Target, a T9SS type A sorting domain-containing protein from Allomuricauda (possibly a single domain of it): MKKFYFVLLMALPLLSFGQDLVTVNNEPLQQLKGFKMYPNPAYGSEVYITTETNGTKQIKVYDVFGEVVLTNRITTNTLDISRLVPGVYVLQVSEQKKTMTRKLVVK

Starting design, a 75-residue minibinder with four helices: DLLDRFERARRSGPSPESLRRMGEILAEMPVEDGDDEEIELILEAARRRARRGEPEAARRFLEGFRSVLARYEAQ

Predicted complex (target, then binder):
């Protein structure tokens, strides 16, 4: 069941991409050009977060219950996640008043 | 988008309804390859919350999570 749902969601990015062309920036508050976060799933103690700007970033990590479990301000492209137990988290990254939100899986 | 819905539910506060809704939203999120492991991680988070002395919060979250997951796991 979830794998069929996942396949359907793979098709949705194409539709969202077309809608982005029509609506321009379907993420109006999350314009972090070149945003990448890796590895995900994360197995080690660090996650790399890069953008086109590579400026100072404010990080908030929430657990699945919405509690903040990590806050950090990074000036490098490296976030220390060694204090996160294995789990699923929601990561919010802010750079120069632009924000991106991503699911982070720590294993 | 599901992440925006998660944030809105989180901002409404730690009520039984918001916890159930967060569980529903998490169950609708795409699961990467290794699905069973990600689901088990979510279930373990709920168990940790209950052991921490908040079994009702864990129960409300699991109500939302399992009701949606059961709908998709009709095998």
């Amino acid at each position: 069941m979830k794998k069929f749902y996942f396949v359907l969601l793979m098709a949705l990015p194409l539709l969202s991409f077309g809608q982005d062309l029509v609506t321009v920036n379907n993420e109006p508050l999350q314009q972090l050009k070149g945003f990448k976060m890796y590895p995900n799933p994360a197995y080690g103690s660090e996650v790399y977060i890069t953008t086109e700007t590579n400026g100072t970033k404010q990080i908030k990590v929430y657990d699945v219950f919405g509690e903040v479990v990590l806050t950090n301000r990074i000036t490098t492209n490296t976030l220390d996640i060694s204090r996160l137990v294995p789990g699923v988290y929601v990561l919010q990254v802010s750079e120069q008043k632009k924000t991106m939100t991503r699911k982070l899986v720590v294993k | 988008d599901l992440l925006d819905r998660f944030e809105r539910a989180r901002r409404s506060g730690p009520s039984p309804e918001s916890l159930r809704r967060m569980g529903e939203i998490l169950a609708e999120m795409p699961v990467e390859d290794g699905d069973d492991e990600e689901i088990e991680l979510i279930l373990e988070a709920a168990r940790r919350r209950a052991r921490r002395g908040e079994p009702e919060a864990a129960r409300r979250f699991l109500e939302g999570f399992r009701s949606v997951l059961a709908r998709y796991e009709a095998q």

The site on the target was a largely nonpolar patch with charged edges. Its strands contributed Tyr62, Gly87, Val88, Val90, Thr101, Lys103 and Val105, and its loops added the stretch from Val64 to Glu67, along with Pro86 and Lys107. The binder's Phe6, Met22, Leu26 and Phe61 gathered around target Val64 and Phe65, while its third helix ran from target Lys107 across Val88 to Glu67. All structures and binding effects described here were computed, not measured.

## Variant 1: Leu41Gln

Leu41, in the binder's third helix, rested against target Pro86 and Gly87 in the starting design. Its replacement by glutamine was predicted to be strongly deleterious. The variant could not be placed reliably on the target, so its contacts were unknown. Proline and glycine offer a shallow surface with no polar side chains, which probably suited leucine better than an amide that must shed water to lie there.

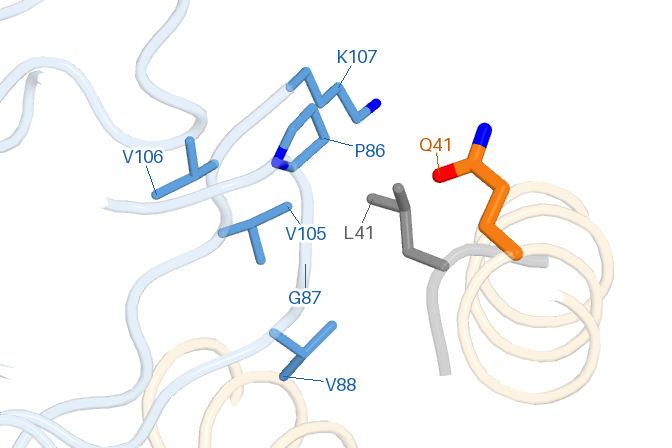
Leu41Gln laid onto the earlier pose near target Pro86 and Gly87, with the old side chain gray, the new one orange and target residues blue. Throughout, dashed lines are the polar contacts of just the one model drawn; some don't hold up in repeat predictions, and the text doesn't count them.

## Variant 2: Glu38Arg

Binder Glu38, also in the third helix, lay against target Val88 and Val105 and formed a salt bridge with Lys103. With arginine in its place, computed binding fell steeply, and the starting design remained the running best. Again no dependable binding arrangement emerged. A longer, positively charged side chain would plausibly have crowded the valines and repelled the lysine.

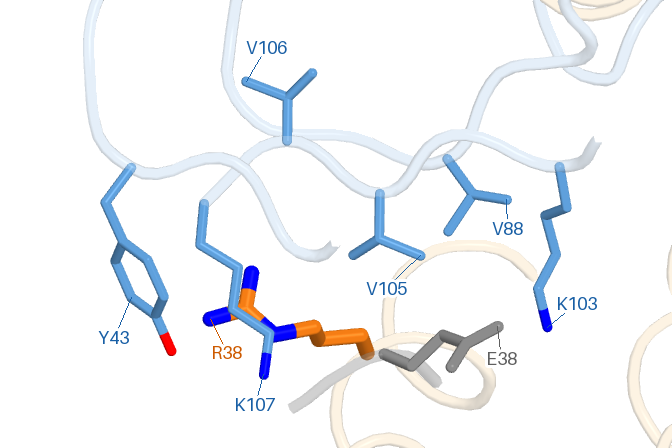
Glu38Arg laid onto the earlier pose, with target Val88, Lys103, Val105 and Lys107 nearby.

## Variant 3: Pro14Gln

Pro14, in the loop between the binder's first two helices, had no lasting contact with the target. The glutamine variant was predicted to bind better and became the running best. Gln14 formed a hydrogen bond with the backbone of target Phe65. The likely advantage was a flexible polar side chain that could reach the main chain of the target loop, although removing proline may also have relaxed the binder's own loop.

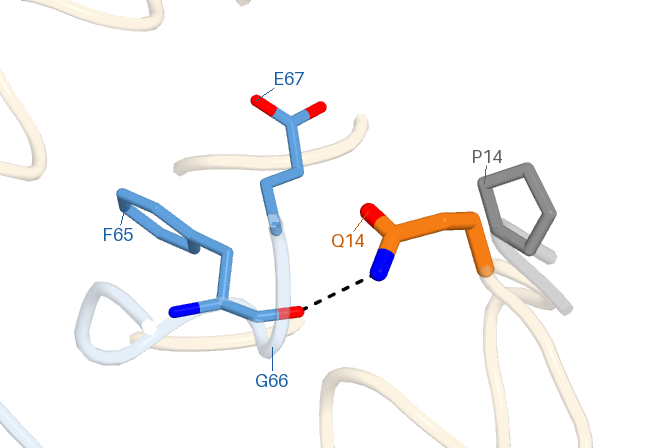
Pro14Gln beside target Phe65, Gly66 and Glu67.

## Variant 4: Glu38Gln

This replacement put an amide in place of the binder carboxylate that sat by target Val88 and Val105 and paired with Lys103. The modelled interface improved, and Gln38 was carried forward with Gln14.

Gln38 kept the valine contacts and hydrogen-bonded to target Lys103, which found a new salt-bridge partner in binder Asp33. Binder Leu3 gained target Val90, and binder Phe6 exchanged Gly66 for Tyr62. Binder Leu19 lost target Phe65, and Pro30 lost a backbone hydrogen bond to Lys103. A neutral amide is generally easier to bury beside valines than a charge, which may explain why glutamine outdid both glutamate and arginine.

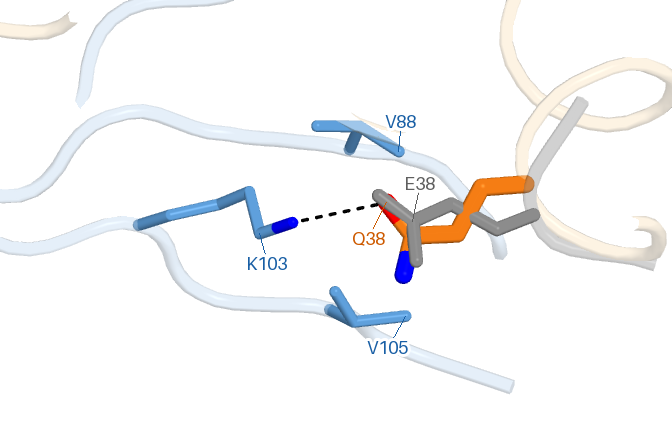
Glu38Gln with target Val88, Lys103 and Val105.

## Variant 5: Arg49Lys

Binder Arg49, in the third helix, leaned on target Phe65 and formed a salt bridge with Glu67. Lysine was predicted to impair binding severely. Yet Lys49 retained both interactions, and binder Ala45 gained contact with Phe65, so the contacts alone did not explain the loss. Arginine's flat guanidinium group may have fitted between an aromatic ring and a carboxylate better than lysine's compact amino group.

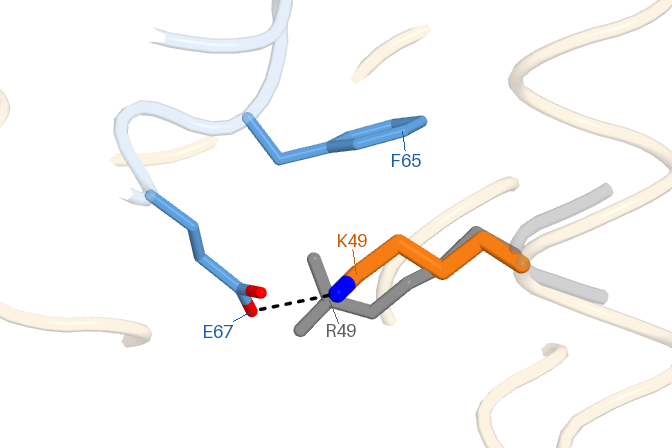
Arg49Lys near target Phe65 and Glu67, with the old binder laid onto the new pose.

## Variant 6: Asp4Glu

Asp4, near the start of the binder's first helix, made no persistent contact with the target. Lengthening it to glutamate sent computed binding sharply down, and the variant was dropped. Glu4 was likewise out of contact, and nothing at the interface accounted for so large an effect.

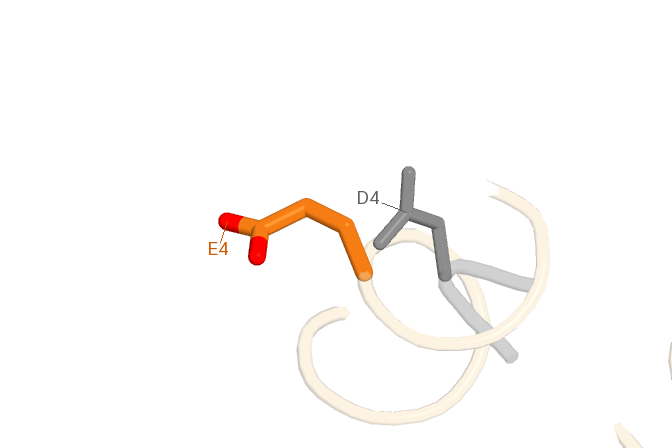
Asp4Glu, with no target residue close enough to be drawn.

## Variant 7: Arg49His

Histidine was next tried in place of the binder arginine that spanned target Phe65 and Glu67. This variant was predicted to bind far worse than the running best. Its position on the target was too uncertain for contacts to be assigned. Histidine is shorter and mostly uncharged at neutral pH, so it probably could not sustain the salt bridge. Taken with the lysine variant, this suggested that arginine's reach, shape and charge mattered together.

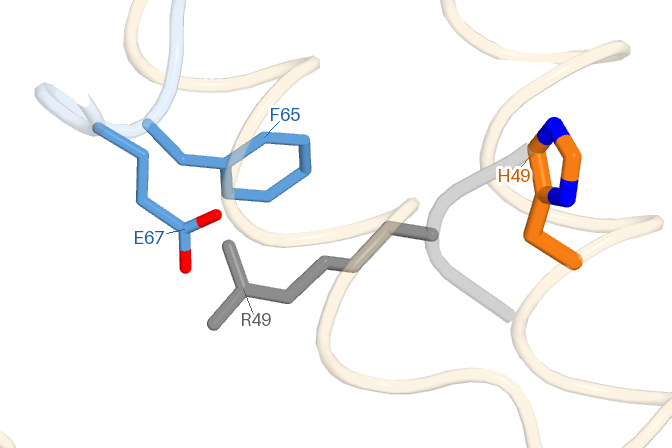
Arg49His laid onto the earlier pose near target Phe65 and Glu67.

## Variant 8: Leu26Tyr

Leu26, in the binder's second helix, touched target Val64. On its replacement by tyrosine, the modelled interface deteriorated markedly. Tyr26 reached both Val64 and Val88, and binder Leu19 regained target Phe65, but the salt bridge between binder Asp33 and target Lys103 disappeared. The rigid ring and its hydroxyl may have been awkward to accommodate among the valines, and the running best kept leucine.

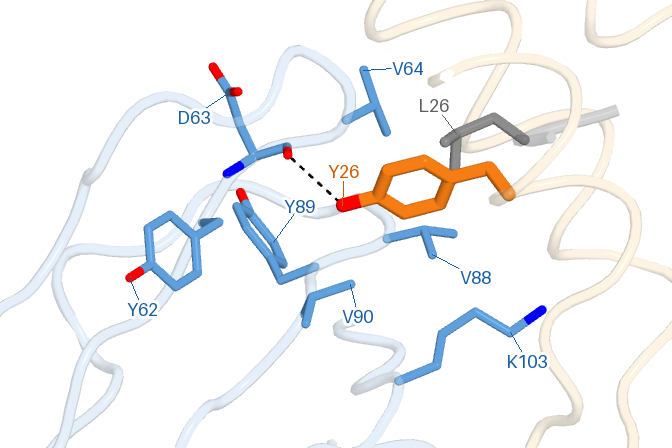
Leu26Tyr with target Val64, Val88, Val90 and Lys103 among the surrounding residues.

## Variant 9: Pro30Ala

Pro30, in the binder's second helix, no longer had a steady target contact in the running best. Alanine was predicted to be beneficial, and it joined Gln14 and Gln38 in a new running best.

Ala30 itself only grazed target Lys103, but the backbone of neighbouring Met29 now hydrogen-bonded to that lysine. Binder Phe6 returned from target Tyr62 to Gly66, and binder Leu3 lost Thr101. The benefit was probably indirect: removing proline's constraint may have let the binder's main chain settle closer to Lys103.

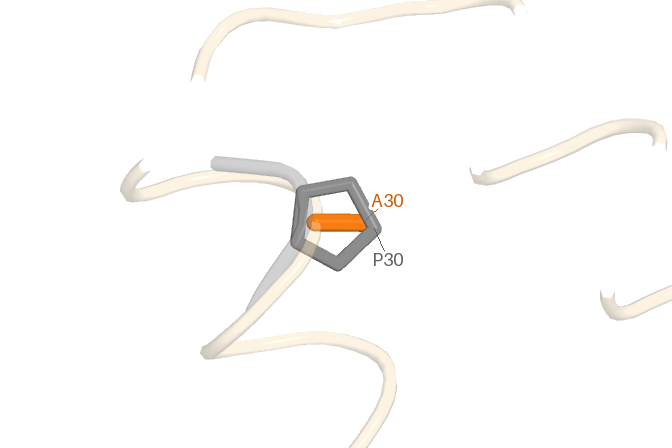
Pro30Ala, with the old binder laid onto the new pose and no target residue close enough to be drawn.

## Variant 10: Glu44Arg

Glu44 belonged to the binder's third helix but did not consistently engage the target. Reversing its charge was predicted to be neutral, and the replacement was not retained. Arg44 also stayed clear of the target, as would be expected of a position facing solvent.

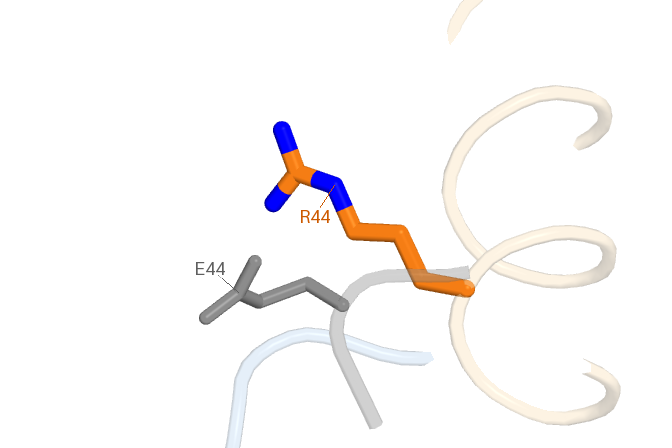
Glu44Arg, with no target residue near enough to appear.

## Variant 11: Phe6Val

Phe6, in the binder's first helix, covered target Val64, Gly66 and Val90. With valine there, computed binding went down substantially. Val6 reached only Val90. Binder Leu3 also lost target Val90, Met22 lost Phe65, and Met29 lost its hydrogen bond to Lys103. The large ring had apparently bridged the target's loop and strand, and the smaller side chain may have left a gap that unsettled its neighbours.

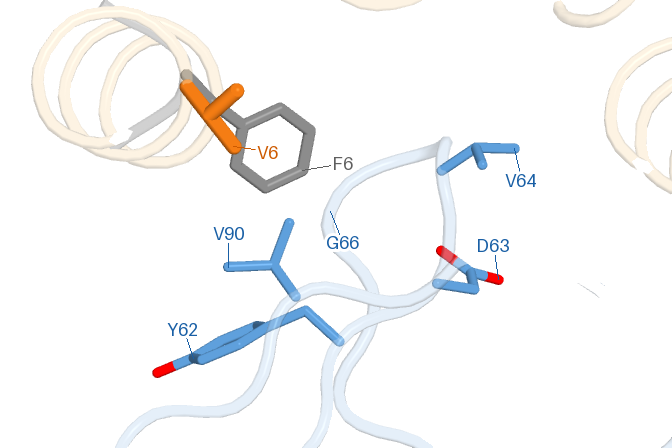
Phe6Val with target Tyr62, Asp63, Val64, Gly66 and Val90.

## Variant 12: Tyr72Gln

Tyr72, near the end of the binder's fourth helix, had no stable target contact. Glutamine left computed binding about the same, so the running best stood. Gln72 found no partner either, and although binder Leu26 picked up target Val88, this brought no evident gain.

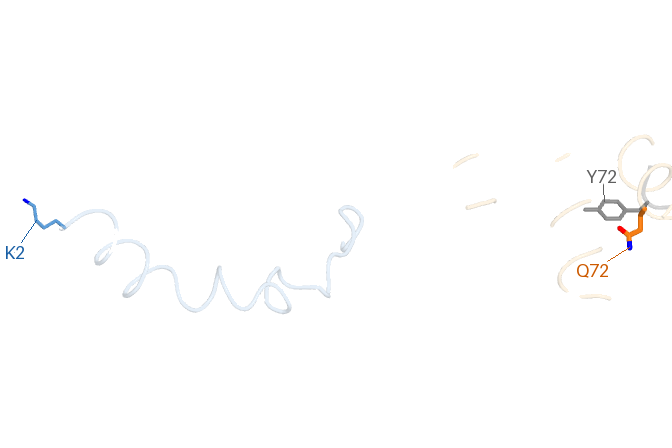
Tyr72Gln with target Lys2.

## Variant 13: Ala45Leu

Binder Ala45, in the third helix, just brushed target Val64 and Phe65. The leucine variant was predicted to bind worse and was set aside. Leu45 pressed against target Val64 and Gly87, and binder Leu26 gained Val88. Because firmer contact came with a poorer result, the space between the helix and the target was probably better matched to a methyl group.

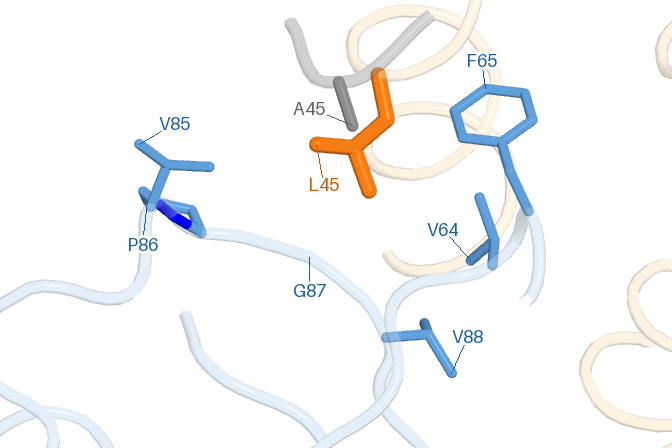
Ala45Leu near target Val64, Phe65, Pro86 and Gly87.

## Variant 14: Glu37Asp

Binder Glu37, early in the third helix, lay alongside target Lys107 and formed a salt bridge with it. Shortening it to aspartate was predicted to be neutral, and glutamate stayed. Asp37 preserved both the contact and the salt bridge, presumably because the flexible lysine at the end of the target chain could follow either carboxylate.

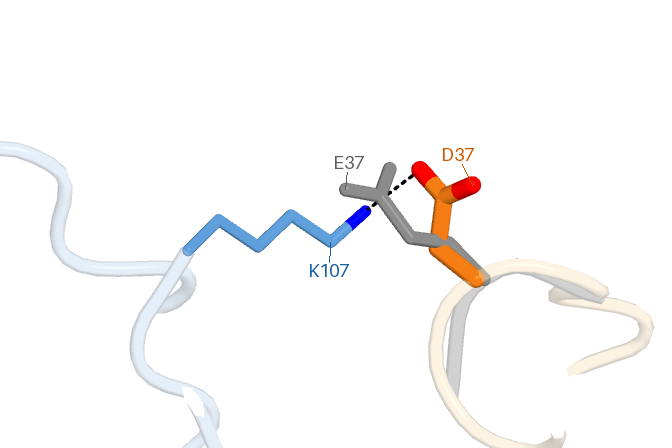
Glu37Asp with target Lys107.

## Variant 15: Tyr72His

Binder Tyr72, still without a steady partner on the target, was replaced by histidine. The modelled interface neither improved nor deteriorated appreciably, and tyrosine was kept. As with glutamine, the new residue made no lasting contact, while binder Leu26 gained target Val88. The position seemed to contribute little to recognition.

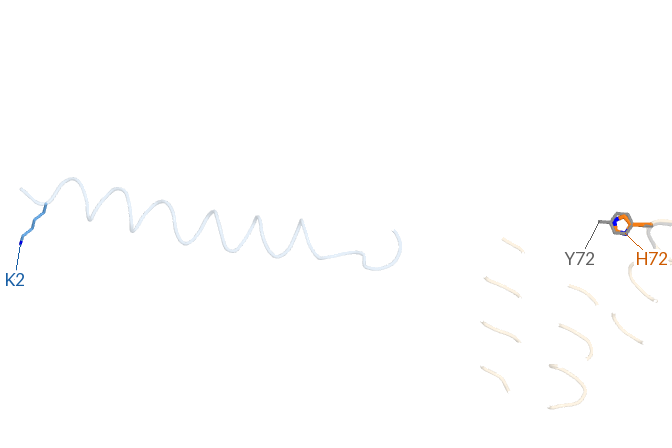
Tyr72His with target Lys2.

## Variant 16: Phe61Trp

Phe61, in the binder's fourth helix, sat against target Val64 and Phe65. Tryptophan was predicted to impair binding and was not carried forward. Trp61 kept both contacts and added a hydrogen bond to the backbone of Val64. The bulk of the indole may have cost more in fit than the new bond returned.

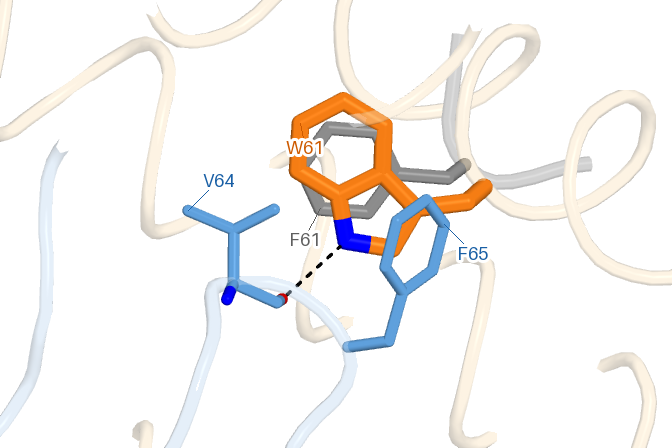
Phe61Trp with target Val64 and Phe65.

## Variant 17: Phe61Tyr

Tyrosine added a hydroxyl to the same binder ring next to target Val64 and Phe65. Computed binding was essentially unchanged, and the running best kept phenylalanine. Tyr61 maintained the contacts and also hydrogen-bonded to the Val64 backbone, while binder Ile42 gained contact with Val64. A six-membered ring thus seemed to fit better than an indole, with the hydrogen bond perhaps only repaying the cost of taking the hydroxyl out of water.

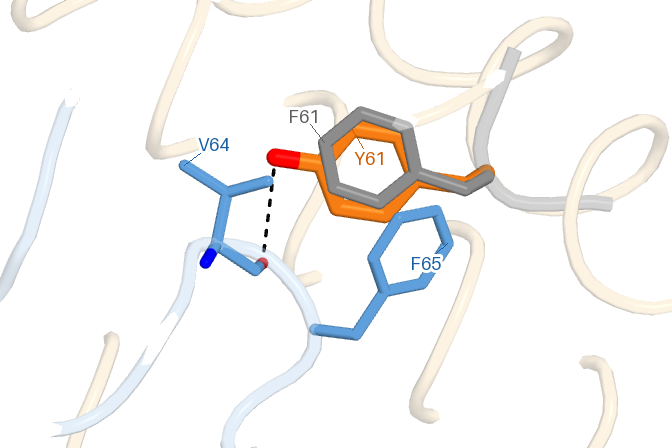
Phe61Tyr with target Val64 and Phe65.

## The resulting design

The best design overall was Pro14Gln/Pro30Ala/Glu38Gln: DLLDRFERARRSGQSPESLRRMGEILAEMAVEDGDDEQIELILEAARRRARRGEPEAARRFLEGFRSVLARYEAQ

It was predicted to bind far better than the starting design, and its interface was modelled with confidence. Binder Met29, Asp33 and Gln38 surrounded target Lys103, while binder Asp35 and Glu37 paired with Lys107. One possible strain remained, as binder Glu54 lay close to the like charge of target Glu67.

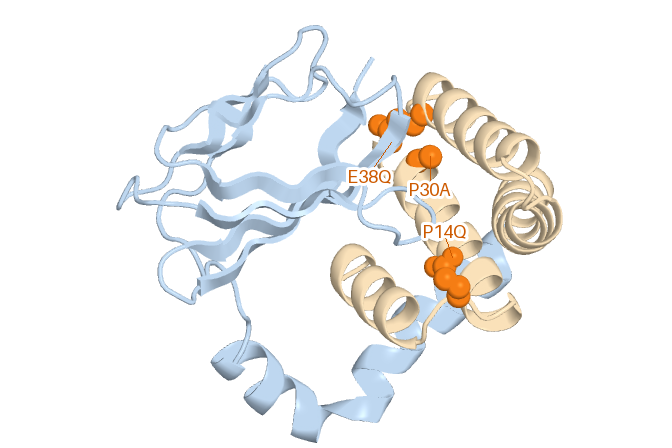
The final complex, with the target pale blue, the binder pale orange and the side chains that differ from the start shown as orange spheres.

## What the target wanted from a binder

The predictions favored closely fitted nonpolar side chains over the target's Val64, Phe65 and neighbouring strands. On the binder, this meant a large ring at position 6, leucine at 26 and 41, a small residue at 45, and phenylalanine or tyrosine at 61. Around that core, they favored glutamine at 14 for the target's Phe65 backbone, neutral glutamine at 38 between the valines and Lys103, and arginine at 49 for Phe65 and Glu67. Alanine was preferred to proline at 30, either acidic residue served at 37 opposite Lys107, and positions 44 and 72 tolerated the replacements tried.

The changes to avoid were added bulk at binder positions 26, 45 and 61, a small side chain at 6, a polar one at 41, arginine at 38, and lysine or histidine at 49. Glutamate at 4 was also disfavored, for no visible reason. Extra contacts did not by themselves improve predicted binding, and the gains came from freeing the binder's backbone of prolines and supplying well-placed neutral hydrogen bonds around the existing core.